Target, a bacterial toxin of the BrnT family: MKRQSDFEWDSEKDKSNQKKHGVSFALAQLAFLDEHRVILEDLEHSRDEKRYYCLGRIADGIMTVRFTYRQDKIKIIGAGYWRKGKQIYERENKIHG

Starting nanobody (VHH): QVQLQESGGGLVQAGGSLRLSCTTSGRLSSSAVMSWFRQAPGEEREFVGAINLSRGRIDYADSVKGRFTISRDNAKNTFYLQMNSLKTEDTAVYYCAAVGKNSESPTFSIDYWGQGTQVTVSS

Co-folded model of the target and the binder:
Amino acid sequence: MKRQSDFEWDSEKDKSNQKKHGVSFALAQLAFLDEHRVILEDLEHSRDEKRYYCLGRIADGIMTVRFTYRQDKIKIIGAGYWRKGKQIYERENKIHG
Amino acid sequence: QVQLQESGGGLVQAGGSLRLSCTTSGRLSSSAVMSWFRQAPGEEREFVGAINLSRGRIDYADSVKGRFTISRDNAKNTFYLQMNSLKTEDTAVYYCAAVGKNSESPTFSIDYWGQGTQVTVSS
């Protein structure tokens, strides 16, 4: 029987993210459960390795999760509840209508 | 201050069952998300399942669907993980977690984590 985590991250970046933004990378995984999630490439930071945002609902907020693909895993590199991500999510899902 | 405490872990043979409990103290918003994660040695915490309290939606990781069930007893402020048909691969420390607003962070949801409870599945 197989089982493996779909996610990985640097533990020091996770600690820094919790201090800065109050969000752990473990809980950021929940954004990927939102069937209405929005995945966008971060063109400004996709230089040597492509970087992405996942915009997904967690509790009362839309979390923005910055990530890269590593092999068959998602590497989380940042997470937070940011207004721009919320606005994009709402526009793409037509929540204002 | 919200605090989470897991219980119910232990040693069980493959094919067996365990029920984990997570008791909450303090107040979470009615829109909070309650979740279970697990962590085996050398791995990151893996999502197991979650319940969105306001919507009642329950989600499970593919690896546990059909074997694990999340439930809640509001009268006891208790959140459960029923684990059936256990496999050796389910061996891990299981964490209860919550995301929600409280008076200390009324603008943002914040994370709450329990201390974890060990589940060991022997062949």

The site centred on the target's helical residues Ala26, Leu27, Leu30 and Leu33, covered by the binder's framework residues Phe37, Phe47 and Trp113 (numbering is sequential along each chain). From CDR3, Val99 lay against target Leu27 and Ile58, Ser109 met target Tyr81, and Asp111 hydrogen-bonded to target Ser24. From CDR1, Ser31 hydrogen-bonded to target Asp60.

Nothing was measured; all structures and outcomes were computed predictions.

## Variant 1: Ser29His/Ser109Pro

The predicted consequence of Ser29His/Ser109Pro was strengthened binding. Binder position 29 only grazed target Asp60, before and after. Pro109 kept the contact with target Tyr81, added a backbone hydrogen bond to it, and reached target Ala59 and Gly61, while binder Glu89 left target Met1. Proline may have stiffened CDR3, but the pair could not assign credit. This became the reference.

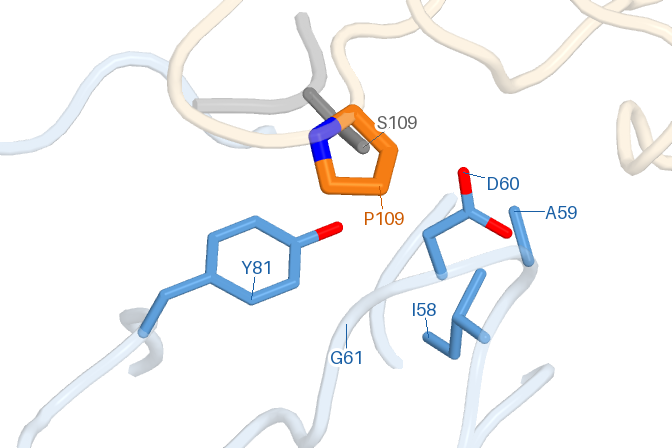
Ser109Pro near target Ala59, Gly61 and Tyr81, with the old side chain gray, the new one orange and target residues blue. Here and below, any dashes link polar atoms that lie close in one sampled model; the text counts only contacts that most of the models share.

## Variant 2: Val99Ile

When Val99Ile was tried, modelled binding held steady. Isoleucine, one carbon larger, kept target Leu27 and Ile58 and added Tyr81, while binder Ile110 and Asp111 gained contacts around target Gly22 and Val23. More contacts brought no clear benefit, so valine stayed.

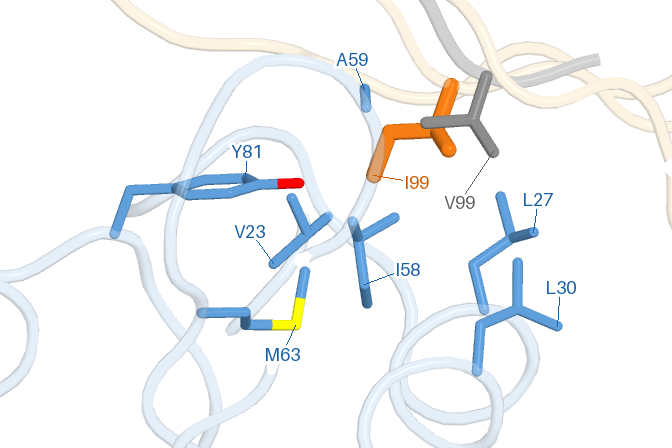
Val99Ile among target Leu27, Ile58 and Tyr81.

## Variant 3: His29Ser/Ile58Thr

The bottom line on His29Ser/Ile58Thr was much poorer predicted binding. No reliable complex emerged. Binder His29 had only brushed target Asp60, and binder Ile58 had no consistent partner, so the contacts did not explain the loss.

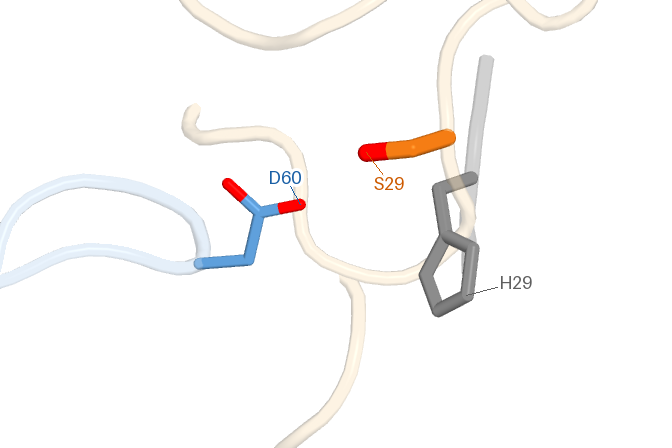
His29Ser beside target Asp60.

## Variant 4: Arg57Asn/Ile110Ala

With Arg57Asn/Ile110Ala, the modelled association deteriorated sharply. The binder could not be placed with confidence. Its Arg57 had formed a salt bridge with target Glu35, and its Ile110 had skimmed target Gly22. Losing the charge, the hydrophobic bulk or both could have mattered.

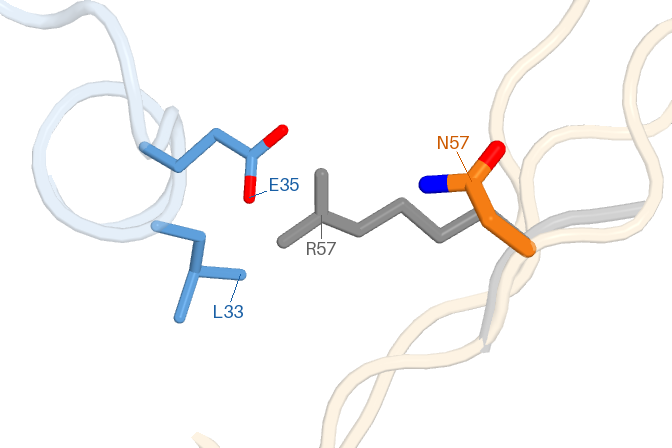
Arg57Asn near target Leu33 and Glu35, laid onto the reference pose.

## Variant 5: Pro109Thr

Pro109Thr was a large predicted impairment. Proline had fitted against target Ala59, Gly61 and Tyr81, whereas the threonine variant found no dependable placement. Proline's ring restricts the backbone and offers a nonpolar face, and threonine presumably replaced these poorly.

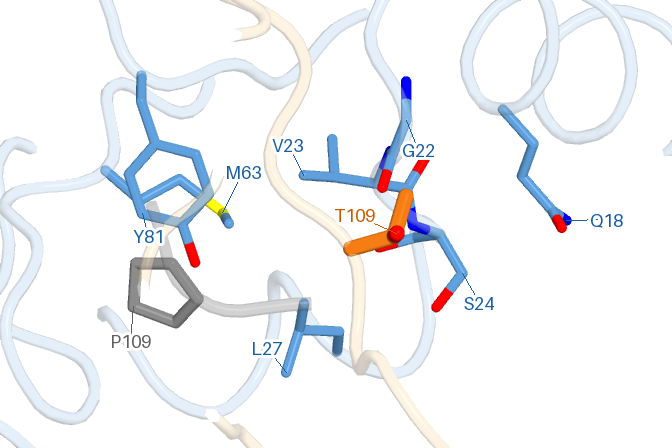
Pro109Thr overlaid on the reference pose, with target Gly22, Val23 and Tyr81.

## Variant 6: Arg57Lys/Val99Ala

Arg57Lys/Val99Ala pushed computed binding far downward. The bound arrangement became uncertain. Lysine kept the charge that had paired with target Glu35, while alanine removed carbons that had met target Leu27 and Ile58. This variant alone could not separate the two effects.

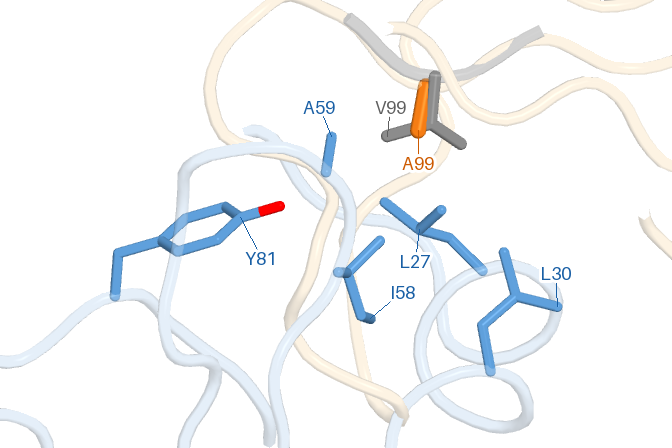
Val99Ala near target Leu27 and Ile58, laid onto the reference pose.

## Variant 7: Asp111Glu

The consequence of Asp111Glu was greatly strengthened predicted binding. Aspartate had hydrogen-bonded to target Ser24 and touched Leu27. Glutamate bonded to both the side chain and backbone of Ser24 and packed against target Val23, Ser24 and Leu27. Its extra methylene probably brought the same charge into better position. This became the reference.

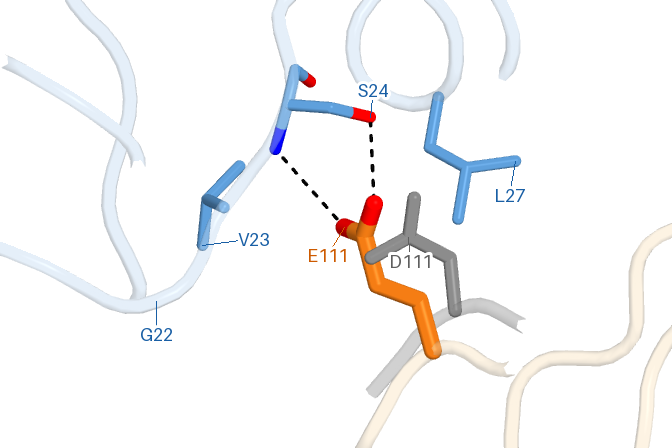
Asp111Glu beside target Val23, Ser24 and Leu27.

## Variant 8: Pro109Ser

When Pro109Ser was tried, modelled binding dropped steeply. Serine kept target Tyr81 but lost Gly61, and binder Phe37 parted from target Leu27. This reversion isolated position 109, supporting proline as a contributor to the gain in variant 1.

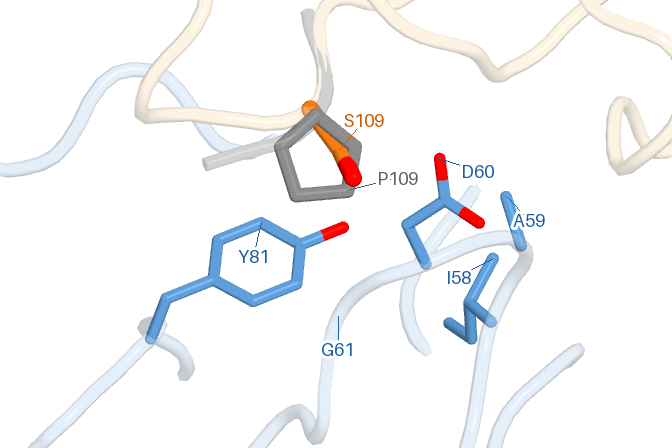
Pro109Ser near target Gly61 and Tyr81.

## Variant 9: Pro109Gly

The verdict on Pro109Gly was much poorer predicted binding. Packing against target Gly61 and Tyr81 gave way to glancing contact with Gly22 and Tyr81, and binder Lys101 left target Asp60. Glycine, flexible and without a side chain, likely gave up both restraint and surface.

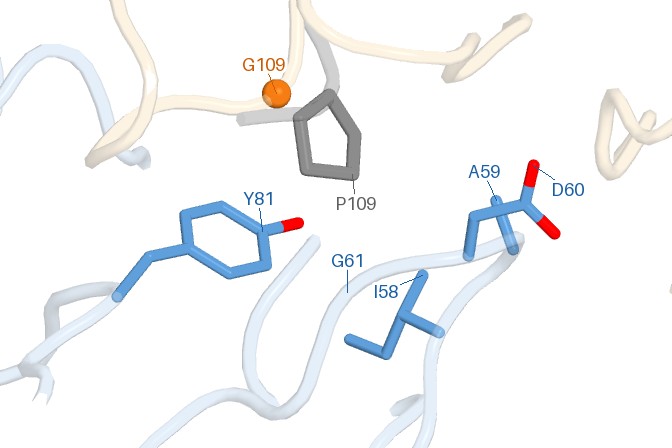
Pro109Gly near target Asp60, Gly61 and Tyr81.

## Variant 10: Ala32Leu

With Ala32Leu, the computed association weakened. Alanine in CDR1 had lightly touched target Ala59, and leucine made no consistent contact. The added bulk gained nothing at the interface and may have disturbed the loop.

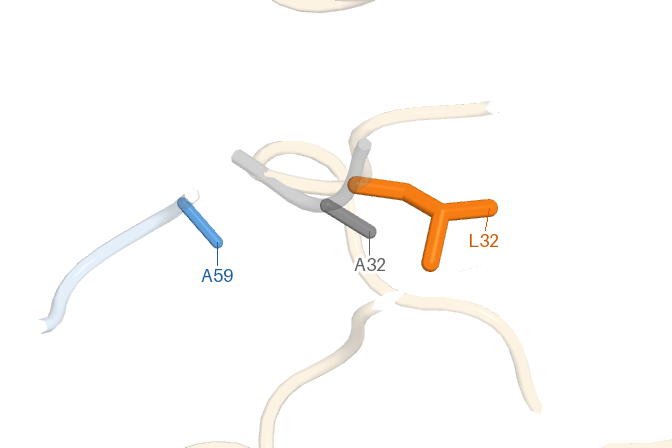
Ala32Leu beside target Ala59.

## Variant 11: Val99Trp

Val99Trp was a severe predicted impairment. No convincing complex formed. Valine had nestled against target Leu27 and Ile58, where an indole ring was probably too large.

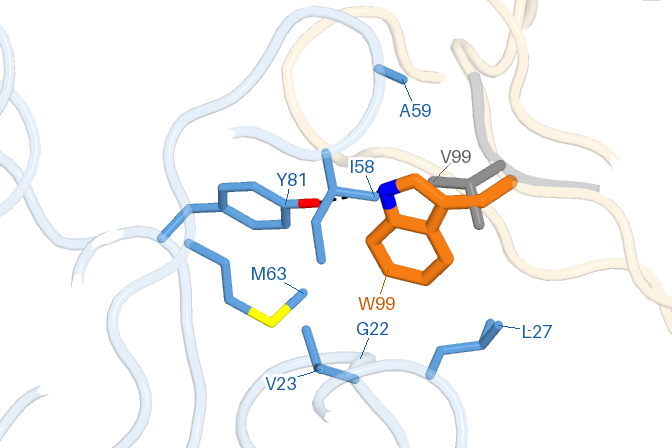
Val99Trp among target Leu27, Ile58 and Tyr81.

## Variant 12: Val99Leu

Val99Leu drove expected binding sharply downward. Leucine kept target Ile58 but lost Leu27; binder Lys101 also lost target Asp60, and binder Glu111 lost target Val23. Since equally sized isoleucine had been tolerated, branching at the beta carbon, shared by valine and isoleucine, seemed to matter.

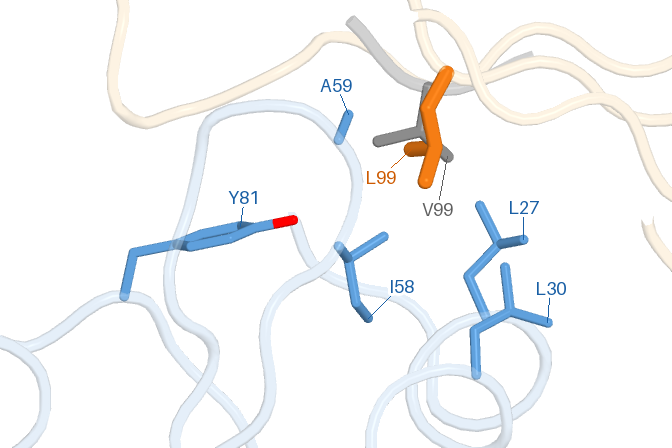
Val99Leu near target Leu27 and Ile58.

## Variant 13: Ser31Tyr/Val99Lys

Ser31Tyr/Val99Lys resulted in greatly weakened predicted binding. The binder had no trustworthy placement. Tyrosine replaced a small hydrogen-bonding partner of target Asp60, and lysine put a charge where valine had met hydrophobic target Leu27 and Ile58. Either could have been responsible.

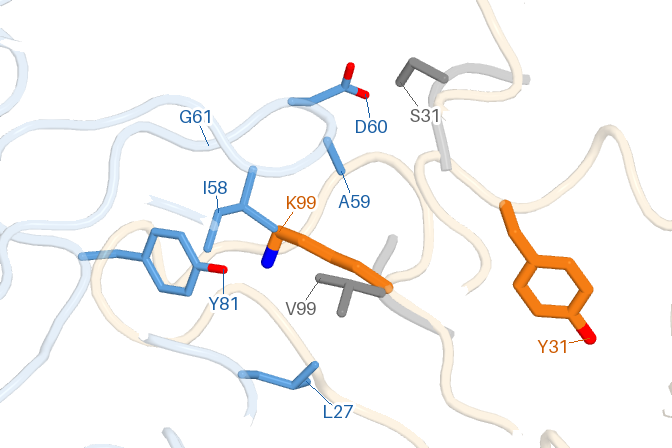
Ser31Tyr/Val99Lys on the reference pose, with target Leu27, Ile58 and Asp60.

## Variant 14: Arg57Lys

When Arg57Lys was tried alone, modelled binding stayed about level. Lysine lost the salt bridge to target Glu35 and merely brushed Leu33, so that bridge appeared dispensable. This pointed to Val99Ala as the likelier problem in variant 6, although the reference had since changed. Arginine was retained.

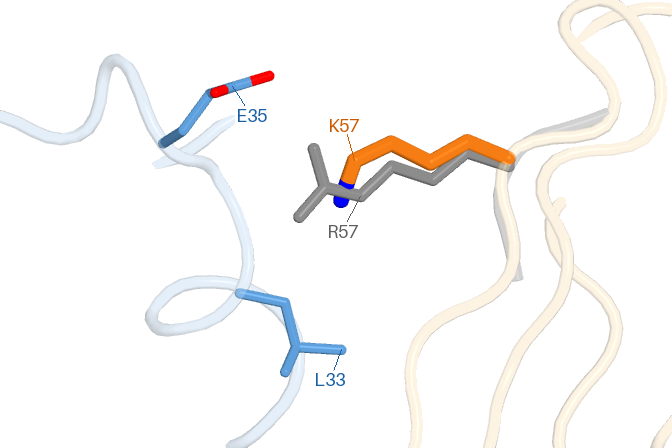
Arg57Lys near target Leu33 and Glu35.

## Variant 15: Ser35Tyr

The bottom line on Ser35Tyr was far poorer computed binding. Serine had sat just within reach of target Leu27 and Leu30, and tyrosine left the complex unresolved. A faint contact apparently did not mean there was room for a ring.

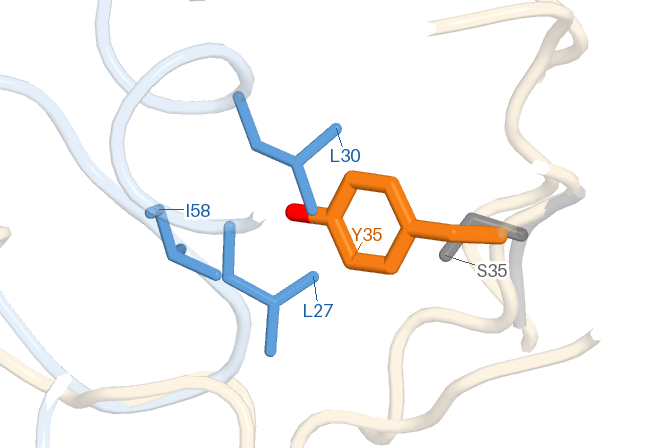
Ser35Tyr laid onto the reference pose, near target Leu27, Leu30 and Ile58.

## Variant 16: Ala97Thr

With Ala97Thr, the modelled association seemed to hold. Threonine turned a marginal contact with target Leu27 into packing, without evident benefit. The reference kept alanine.

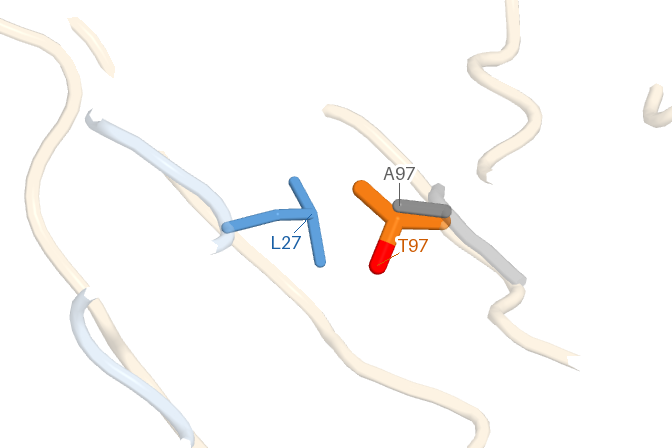
Ala97Thr beside target Leu27.

## Variant 17: Ser35Phe/Pro109Ser

Ser35Phe/Pro109Ser was a major predicted impairment. No reliable arrangement was found. Removing proline, which lay against target Gly61 and Tyr81, had already been costly alone. Phenylalanine may also have crowded target Leu27 and Leu30, but its share was unknown.

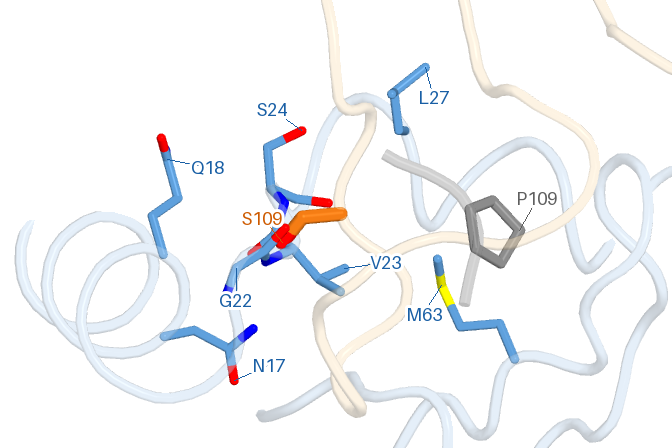
Pro109Ser overlaid on the reference pose, with target Gly22, Val23 and Ser24.

## Variant 18: Asn52Arg

Asn52Arg pushed predicted binding upward. Asparagine in CDR2 had no regular partner, whereas arginine just reached target Leu33 and Asp34; binder Glu111 lost target Val23. Attraction to acidic Asp34 was plausible, but such faint contacts did not establish a cause. The substitution was kept.

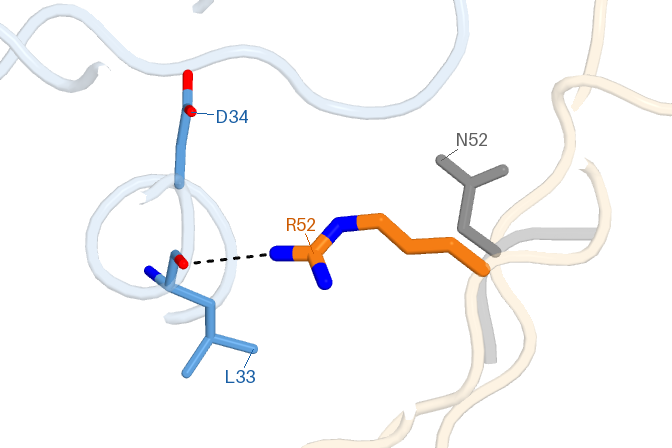
Asn52Arg near target Leu33 and Asp34.

## The final design and the target's preferences

The best design was variant 18, carrying Ser29His/Asn52Arg/Ser109Pro/Asp111Glu, with far better predicted binding than the start.

Final sequence: QVQLQESGGGLVQAGGSLRLSCTTSGRLHSSAVMSWFRQAPGEEREFVGAIRLSRGRIDYADSVKGRFTISRDNAKNTFYLQMNSLKTEDTAVYYCAAVGKNSESPTFPIEYWGQGTQVTVSS

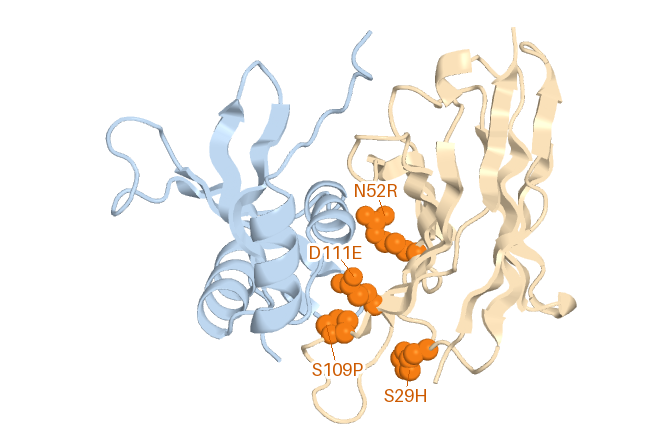
The final complex, with the target pale blue, the binder pale orange and the changed side chains as orange spheres.

The predictions favored a binder that covered the target's hydrophobic patch from Ala26 to Leu33 with aromatic Phe37, Phe47 and Trp113, although these were never varied. The clearest preferences lay in CDR3: valine or isoleucine at 99 against target Leu27 and Ile58, proline at 109 against target Gly61 and Tyr81, and glutamate at 111 to hydrogen-bond with target Ser24. In CDR2, they favored arginine at 52 and accepted arginine or lysine at 57. The value of binder His29 was never isolated.

They disfavored leucine at binder position 32, tyrosine at 35, leucine or tryptophan at 99, and serine, threonine or glycine at 109. Phenylalanine at 35 and alanine or lysine at 99 were also suspect, though tested only in pairs. Overall, the predictions rewarded side chains of suitable shape and reach more than added bulk or extra contacts.